# Editing a minibinder against a cyanobacterial RNA-binding protein

The starting design was a 64-residue minibinder that laid two helices against an RNA-binding protein from Cyanophyceae.

Target sequence: MKMNEEQWRLLRKEHWLLLKQQFPIGRKFWAKVGKIKPFGIFIEVDDFPKDSYRYIGLIHIGPIFYYKEECKPLPLDYAQWPQEGTYIYCMVYYYQEEHDNNNGQLSLRWLGETSQSRPEA

Starting binder: SNRIRVPGLSPEENREYVRRLRAIFENVMRKYMRALERGEISTEELIRDLRIFLRIFREFLRAV

Predicted starting complex, target first:
Amino acid sequence: MKMNEEQWRLLRKEHWLLLKQQFPIGRKFWAKVGKIKPFGIFIEVDDFPKDSYRYIGLIHIGPIFYYKEECKPLPLDYAQWPQEGTYIYCMVYYYQEEHDNNNGQLSLRWLGETSQSRPEA
Amino acid sequence: SNRIRVPGLSPEENREYVRRLRAIFENVMRKYMRALERGEISTEELIRDLRIFLRIFREFLRAV
């Protein structure tokens, strides 16, 4: 049985709510650095609910003055960014809801710590 | 709009905010232009990436 657009929307809505339940605003966690783009770092989604969109979690390069004191902005110098495959300590900051043709996105903030391997709890 | 948005910032903080925002935009666009020139990015990837970036960037511009 193939799913129509409405059935797909309902599945995305259920997944989105599950993600918010498991990763509430303010939760801190270690995440593996995935794809690095000029505007930010996408984390790997291994710890997110099954079938999470691979670009759903983003730490963007945005301005320093909007961050909480514990958050570290990504530097303008890309040589100082955490590297792909390393682990970074981050915080759930904001849920950007799905709108028109834009997928929903989890906005994360870097807490300034990195590790070469997944740290213990 | 180019107006500065952040009514809690000192004049120095505002200027730094604007400088950083310009630097980010220029750095990001330069990197994508170079990747396109070198054939290192597909058209589909470029469009997806720019859509994400512009959504982030518009939040800061709209407030200013």

The binder's first helix ran along target loops bearing Pro38, Phe39, Pro63, Phe65 and Leu76. Its second helix covered target Phe39, Phe42, Leu58 and His60, with polar contacts to Lys37 and the region around Gln96 and Asn102.

All structures and effects on binding here are computed predictions, not measurements. Each variant was built from, and compared with, the best design so far, called the incumbent. Edited positions always belong to the binder.

## Tyr17Leu/Asp49Glu

Tyr17Leu/Asp49Glu seemed to hurt predicted binding badly, and the variant could not be placed reliably. Tyr17 had rested against target Pro63 and Phe65, while Asp49 had formed a salt bridge with target Lys37 and touched Phe39. Glutamate keeps the charge but reaches farther, and leucine gives up the ring; either could have upset the fit.

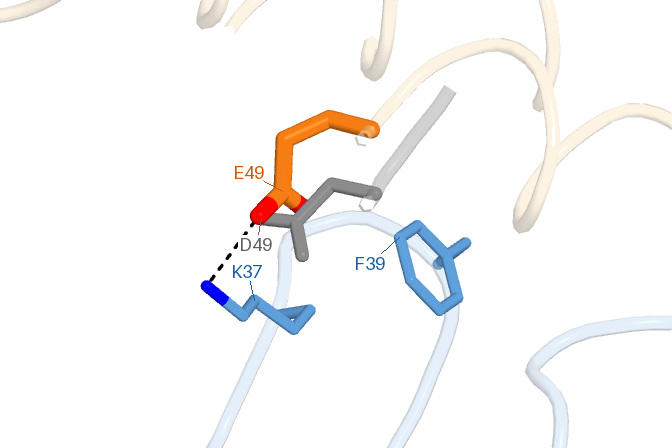
Asp49Glu beside target Lys37 and Phe39, with the old side chain in gray, the new one in orange and target residues in blue. The close-ups each come from a single predicted structure, whose polar contacts are dashed; the text goes by what most predictions agree on, which may be fewer bonds.

## Arg20Val/Phe53Val

With Arg20Val/Phe53Val, predicted binding went down. Val20 kept target Pro63 but no longer reached Leu76. Val53 still met target Phe39, although binder Val28 lost that ring and binder Ile52 lost target Phe42. The smaller side chains probably loosened the packing.

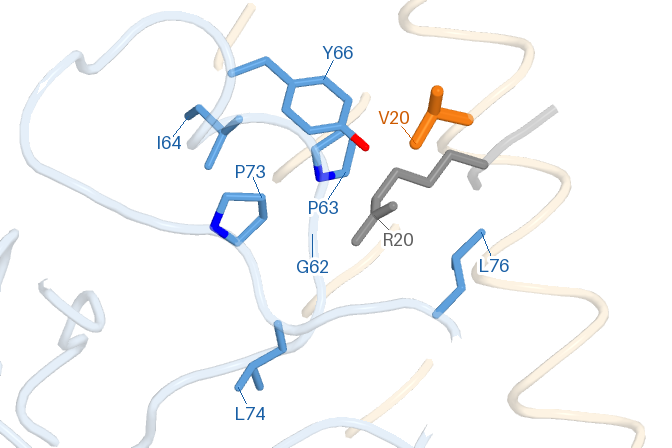
Arg20Val with target Pro63, Leu74, Leu76 and their neighbors.

## Arg48Glu/Glu59Gln

Arg48Glu/Glu59Gln likely favored complex formation, and this variant became the incumbent. Arg48 had held a positive charge close to target Lys37, whereas Glu48 only grazed target Tyr53. Position 59, previously unengaged, now hydrogen-bonded to target Gln96, and binder Leu21 gained target Pro63. Relief of repulsion and the new hydrogen bond were both plausible contributors.

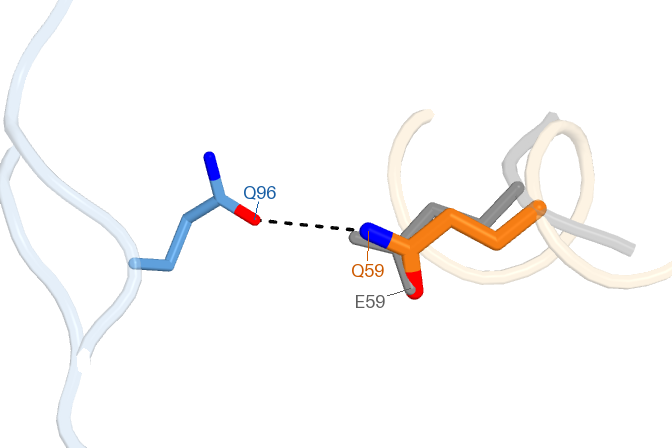
Glu59Gln beside target Gln96.

## Tyr32Val/Glu48Tyr

Tyr32Val/Glu48Tyr rendered the binder much less sticky in the prediction. Tyr32 had covered target Pro38 and Phe39, but valine reached only the proline. Tyr48 gained a hydrogen bond to target Tyr53, which apparently could not offset the lost aromatic contact or the separation of binder Arg51 from target Asn102.

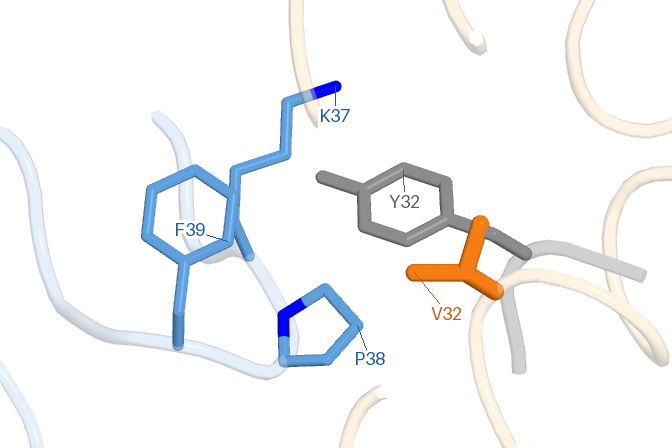
Tyr32Val with target Lys37, Pro38 and Phe39.

## Val6Trp/Tyr17Met

Val6Trp/Tyr17Met appeared neutral for predicted binding and was not kept. Met17 preserved the tyrosine's contacts with target Pro63 and Phe65, suggesting that a flexible nonpolar chain could stand in for the ring. Trp6, at a previously unengaged loop position, merely brushed target Tyr66.

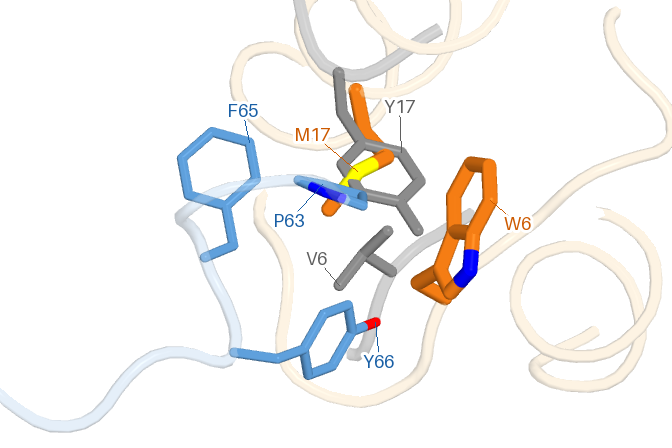
Tyr17Met and Val6Trp with target Pro63, Phe65 and Tyr66.

## Leu21Gly/Glu45Lys

Expected binding fell with Leu21Gly/Glu45Lys. Reversing the charge at position 45 removed a salt bridge to target Lys37. Glycine left little of the contact between Leu21 and target Pro63, and it also tends to destabilize helices. The hydrogen bond from binder Gln59 to target Gln96 disappeared too.

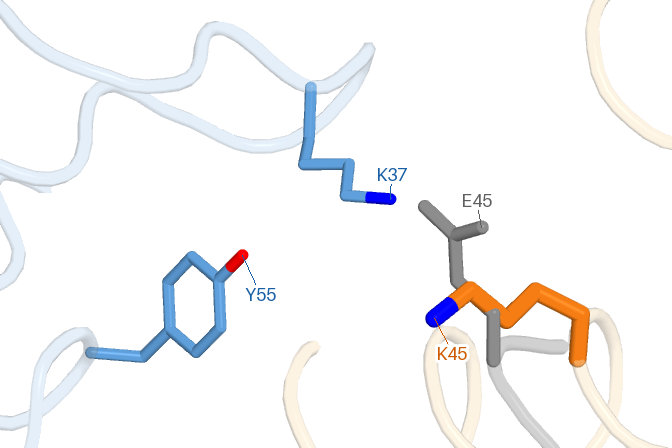
Glu45Lys with target Lys37 and Tyr55.

## Ile24Val/Asp49Ser

Ile24Val/Asp49Ser likely disfavored complex formation strongly, leaving no dependable binding geometry. Ile24 had nestled against target Ile61 and Leu76, and valine is a carbon shorter. Serine lacks the charge that had paired Asp49 with target Lys37. The two effects could not be separated.

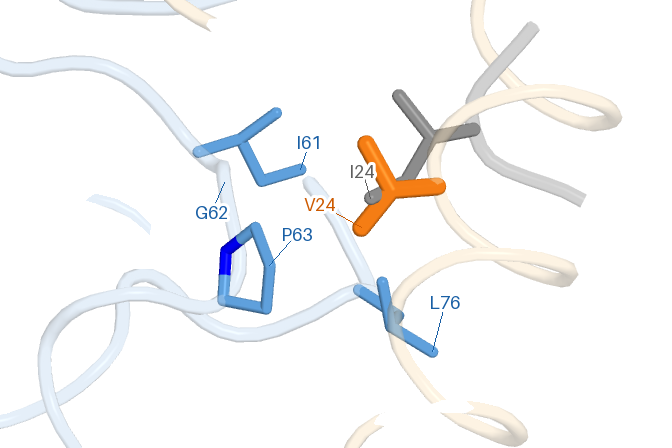
Ile24Val with target Ile61, Gly62, Pro63 and Leu76.

## Arg51Tyr/Ile52Phe

Arg51Tyr/Ile52Phe made the modelled binder far less sticky. Arg51 had hydrogen-bonded to the backbone of target Asn101 and lain against Asn102; tyrosine did neither. Phe52 kept target Phe39 and Phe42 and added Tyr55, but binder Asp49 lost target Phe39 and binder Arg55 lost target Gln96. The larger ring may have crowded its neighbors.

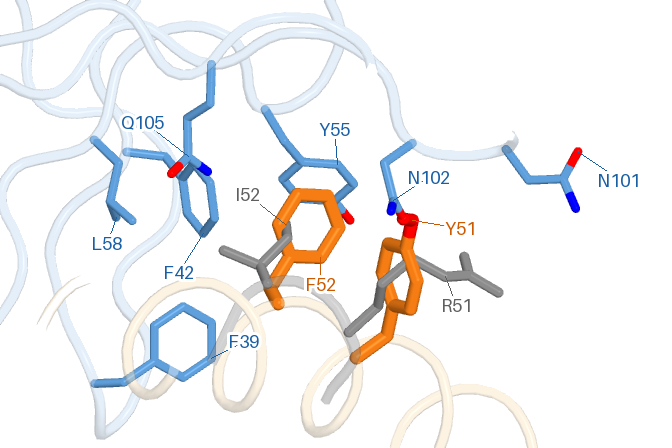
Ile52Phe and Arg51Tyr with target Phe39, Phe42, Tyr55, Asn101, Asn102 and nearby residues.

## Arg20Lys/Glu45Asp

Arg20Lys/Glu45Asp seemed to hurt predicted binding, although both charges were conserved. Arg20 had lightly touched target Pro63, Pro73, Leu74 and Leu76, and Glu45 had paired with target Lys37. Neither replacement held a lasting contact, which suggested that reach and shape mattered as well as charge.

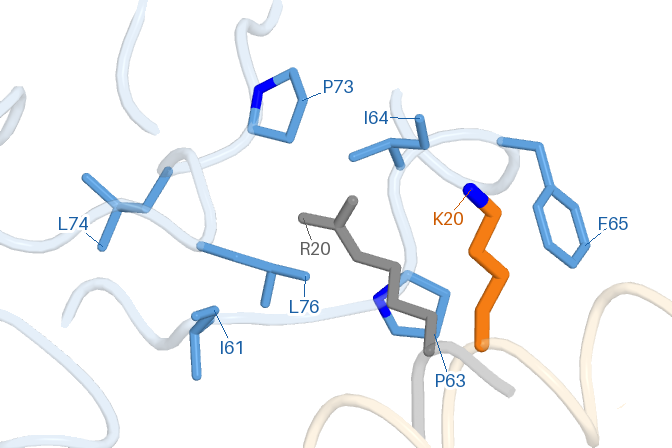
Arg20Lys with target Pro63, Pro73, Leu74, Leu76 and their neighbors.

## Asp49Trp/Arg55Tyr

Predicted binding dropped steeply with Asp49Trp/Arg55Tyr, and no trustworthy complex emerged. Tryptophan put a bulky, uncharged ring where Asp49 had met target Lys37. Arg55 had stretched along target Gln96 and Asn102 and hydrogen-bonded to the backbone of Asn103, an arrangement that a rigid tyrosine would probably struggle to copy.

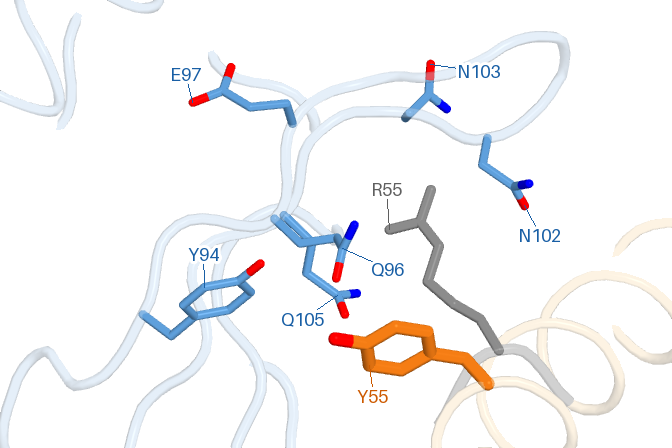
Arg55Tyr, with the variant laid onto the earlier design's pose, near target Gln96, Glu97, Asn102 and Asn103.

## Ile24Val/Phe53Asp

Ile24Val/Phe53Asp likely weighed heavily against complex formation, and the binder's position became uncertain. Aspartate introduced a charge where Phe53 had met target Phe39, an unfavorable exchange in nonpolar surroundings. Valine again shortened the side chain facing target Ile61 and Leu76, but with a second edit present its own cost remained unknown.

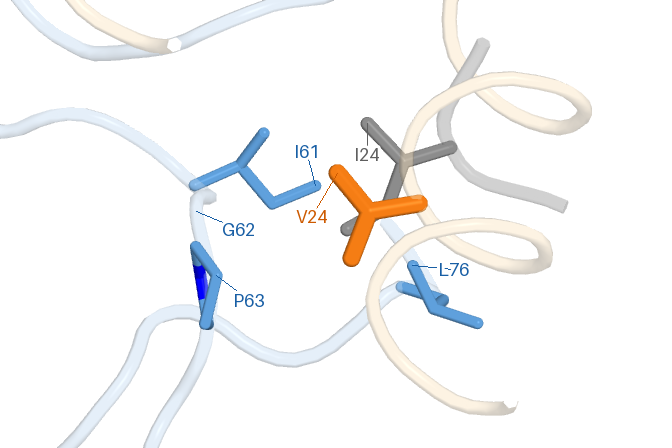
Ile24Val among target Ile61, Gly62, Pro63 and Leu76.

## Glu48Phe/Arg51Asn

Glu48Phe/Arg51Asn left the binder about as sticky as the incumbent in the prediction, and was set aside. Phe48 leaned on target Tyr55, while Asn51 gave up the arginine's contacts with target Asn101 and Asn102. Either the changes offset each other or neither mattered much. Losing Arg51 alone therefore seemed a poor explanation for the drop with Arg51Tyr/Ile52Phe.

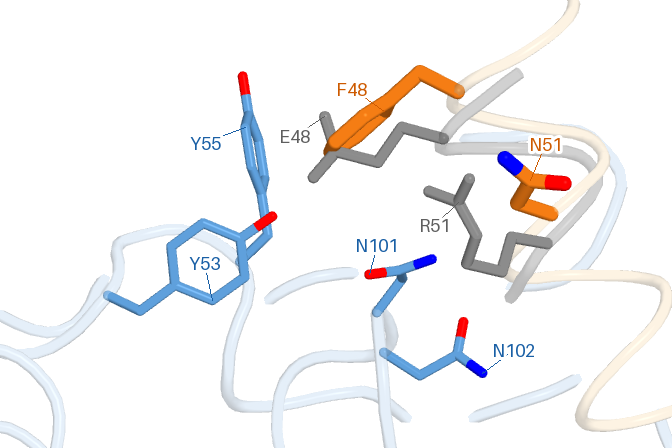
Arg51Asn and Glu48Phe with target Tyr53, Tyr55, Asn101 and Asn102.

## Arg20Phe/Arg55Thr

Arg20Phe/Arg55Thr appeared very harmful to predicted binding. Phe20 settled against target Pro63 in place of the arginine's scattered light contacts. Thr55 only skimmed target Gln96, His99 and Asn102, and the hydrogen bond to the Asn103 backbone was gone. Threonine was presumably too short to span this polar patch.

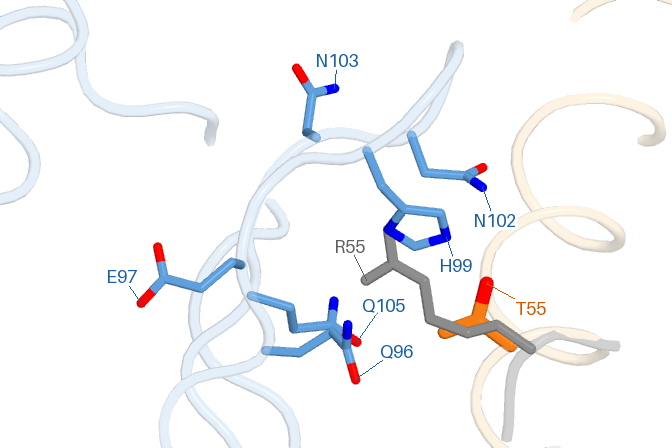
Arg55Thr with target Gln96, His99, Asn102, Asn103 and their neighbors.

## Val28Ile/Phe57Tyr

Computed binding stayed put with Val28Ile/Phe57Tyr, and the incumbent remained. Ile28 added target Ile61 to the valine's contacts with Pro38 and Phe39, while position 57 stayed out of the interface. The binder shifted, gaining contacts with target Leu76 and Tyr55 but giving up others with Phe39, Gln96 and Asn102, apparently an even trade.

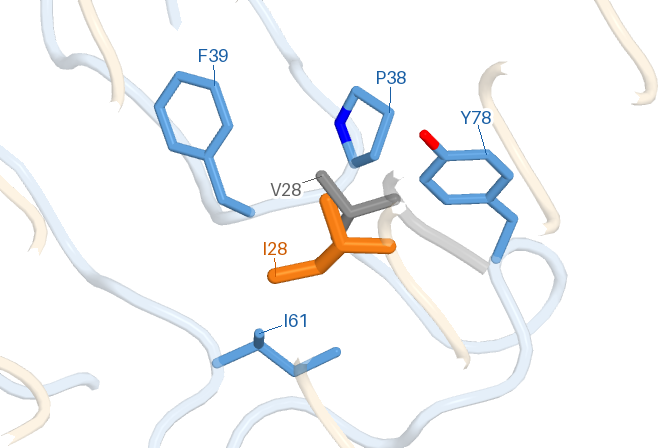
Val28Ile with target Pro38, Phe39, Ile61 and Tyr78.

## Ile24Phe/Arg55Leu

Ile24Phe/Arg55Leu was predicted to disfavor complex formation sharply. Phe24 met target Phe39 instead of Ile61 and Leu76. Leu55 retained only target Asn102, and its side chain could not hydrogen-bond. The binder moved and its Glu45 parted from target Lys37, perhaps because the ring did not fit the isoleucine's space.

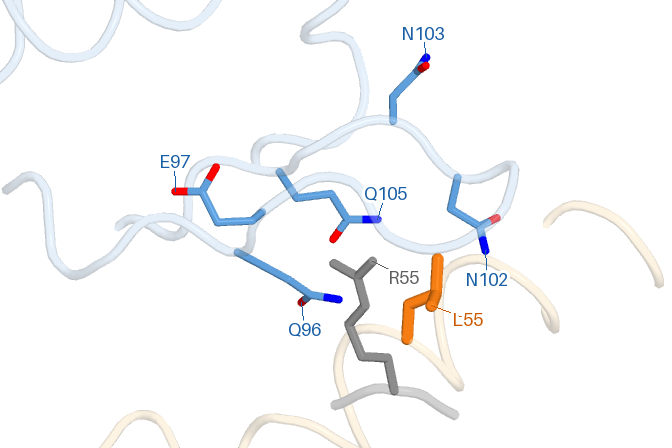
Arg55Leu with target Gln96, Glu97, Asn102, Asn103 and Gln105.

## Lys31Glu/Asp49Asn

Lys31Glu/Asp49Asn rendered the modelled binder much less sticky, with no reliable docking arrangement. Lys31 had lain against target Pro38 and Tyr78, and glutamate shortened it and reversed its charge. Asparagine matches aspartate in size but cannot form a salt bridge with target Lys37. This pointed to a need for charge at position 49, without isolating it.

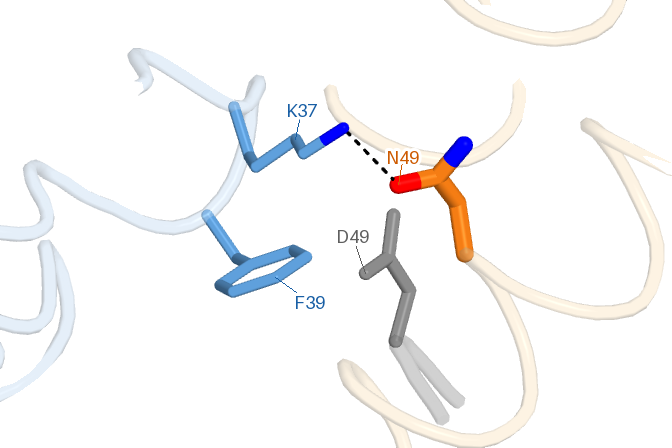
Asp49Asn beside target Lys37 and Phe39.

## Ile56Leu/Arg62Glu

Ile56Leu/Arg62Glu seemed to help predicted binding, and this variant became the incumbent. Leu56 kept target Leu58 and His60 and also reached Phe39, while binder Leu9 lost target Phe65 and binder Phe60 lost target Pro63. Leucine may fit this patch better, and it favors helices. However, Ile56 had touched the same ring in several variants that did not improve, so that contact alone did not explain the gain. Position 62 stayed clear of the target but may have acted through overall charge.

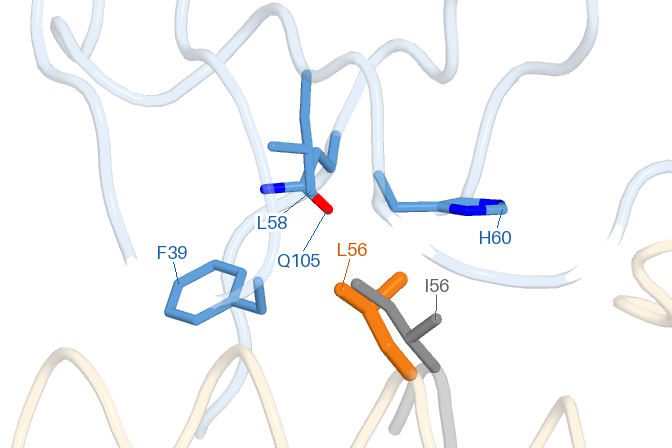
Ile56Leu with target Phe39, Leu58, His60 and Gln105.

## Pro7Tyr/Asn27Arg

Expected binding held level with Pro7Tyr/Asn27Arg, which was not carried forward. Asn27 had only grazed target Leu76, whereas Arg27 hydrogen-bonded to its backbone and lay against both Leu76 and Tyr78. Position 7 remained unengaged. The contacts did not explain why no gain followed.

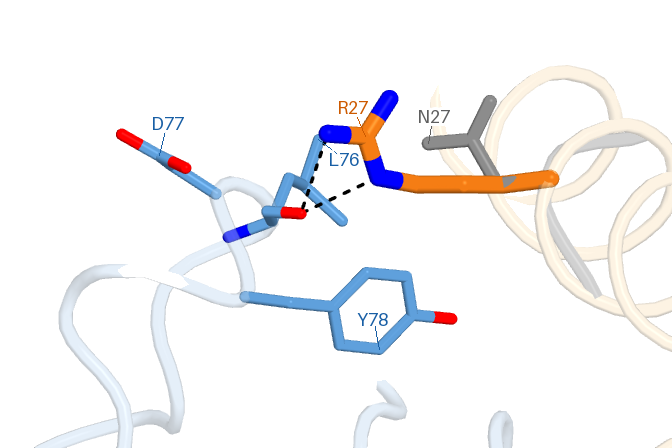
Asn27Arg with target Leu76, Asp77 and Tyr78.

## Arg20Thr/Tyr32Arg

Arg20Thr/Tyr32Arg likely disfavored complex formation severely, and the variant found no convincing placement. In the incumbent, Arg20 had hydrogen-bonded to the backbone of target Leu74 and touched Leu76, probably beyond threonine's reach. Arg32 replaced the ring that had covered target Pro38 and Phe39, and may have brought positive charge near target Lys37.

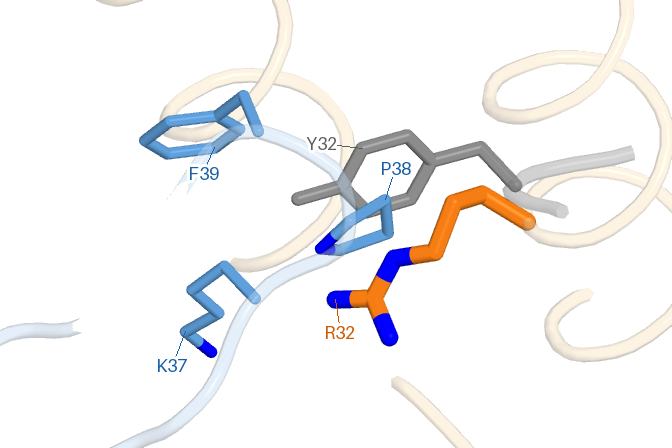
Tyr32Arg, with the variant laid onto the earlier design's pose, near target Lys37, Pro38 and Phe39.

## The resulting design

The best design carried Arg48Glu/Ile56Leu/Glu59Gln/Arg62Glu. It was predicted to bind better than the start, with a confidently modelled interface in which Glu48 now hydrogen-bonded to target Tyr53 and rested against Tyr55.

Final binder: SNRIRVPGLSPEENREYVRRLRAIFENVMRKYMRALERGEISTEELIEDLRIFLRLFRQFLEAV

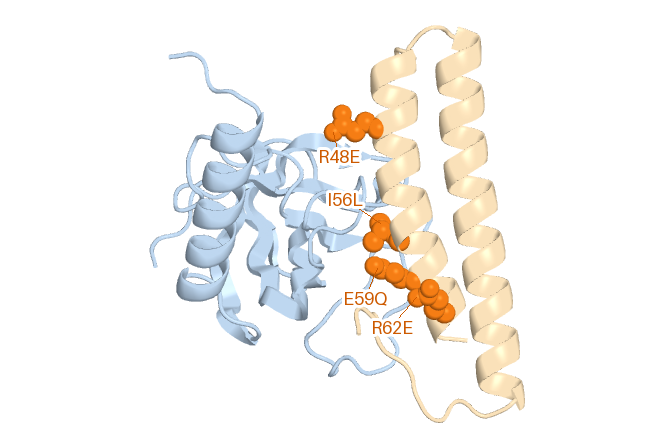
The whole final complex, with the target in pale blue, the binder in pale orange and side chains that differ from the start as orange spheres.

## What this target wants from a binder

Because the edits came in pairs, each preference is an inference. The predictions favored a close-fitting nonpolar center, with binder Val28, Tyr32, Ile52, Phe53 and Leu56 around target Phe39, and binder Ile24 against target Ile61. Rings were preferred at 32 and 53, and medium aliphatic side chains at 24, 52 and 56.

Around that center, the predictions favored binder Glu45 and Asp49 facing target Lys37, with no positive charge at 48. They also favored arginines at 20 and 55, long enough to reach target backbone, and a glutamine at 59 to meet target Gln96. Every variant that altered binder position 20, 24, 32, 45, 49, 53 or 55 was predicted to bind worse, even with conservative replacements. Positions 17, 28, 48 and 51 tolerated some change.

The modelled results argued against shortening these polar side chains, removing the acids near target Lys37, and putting charge or much extra bulk into the nonpolar center. Added contacts at the rim did not by themselves promise stronger predicted binding.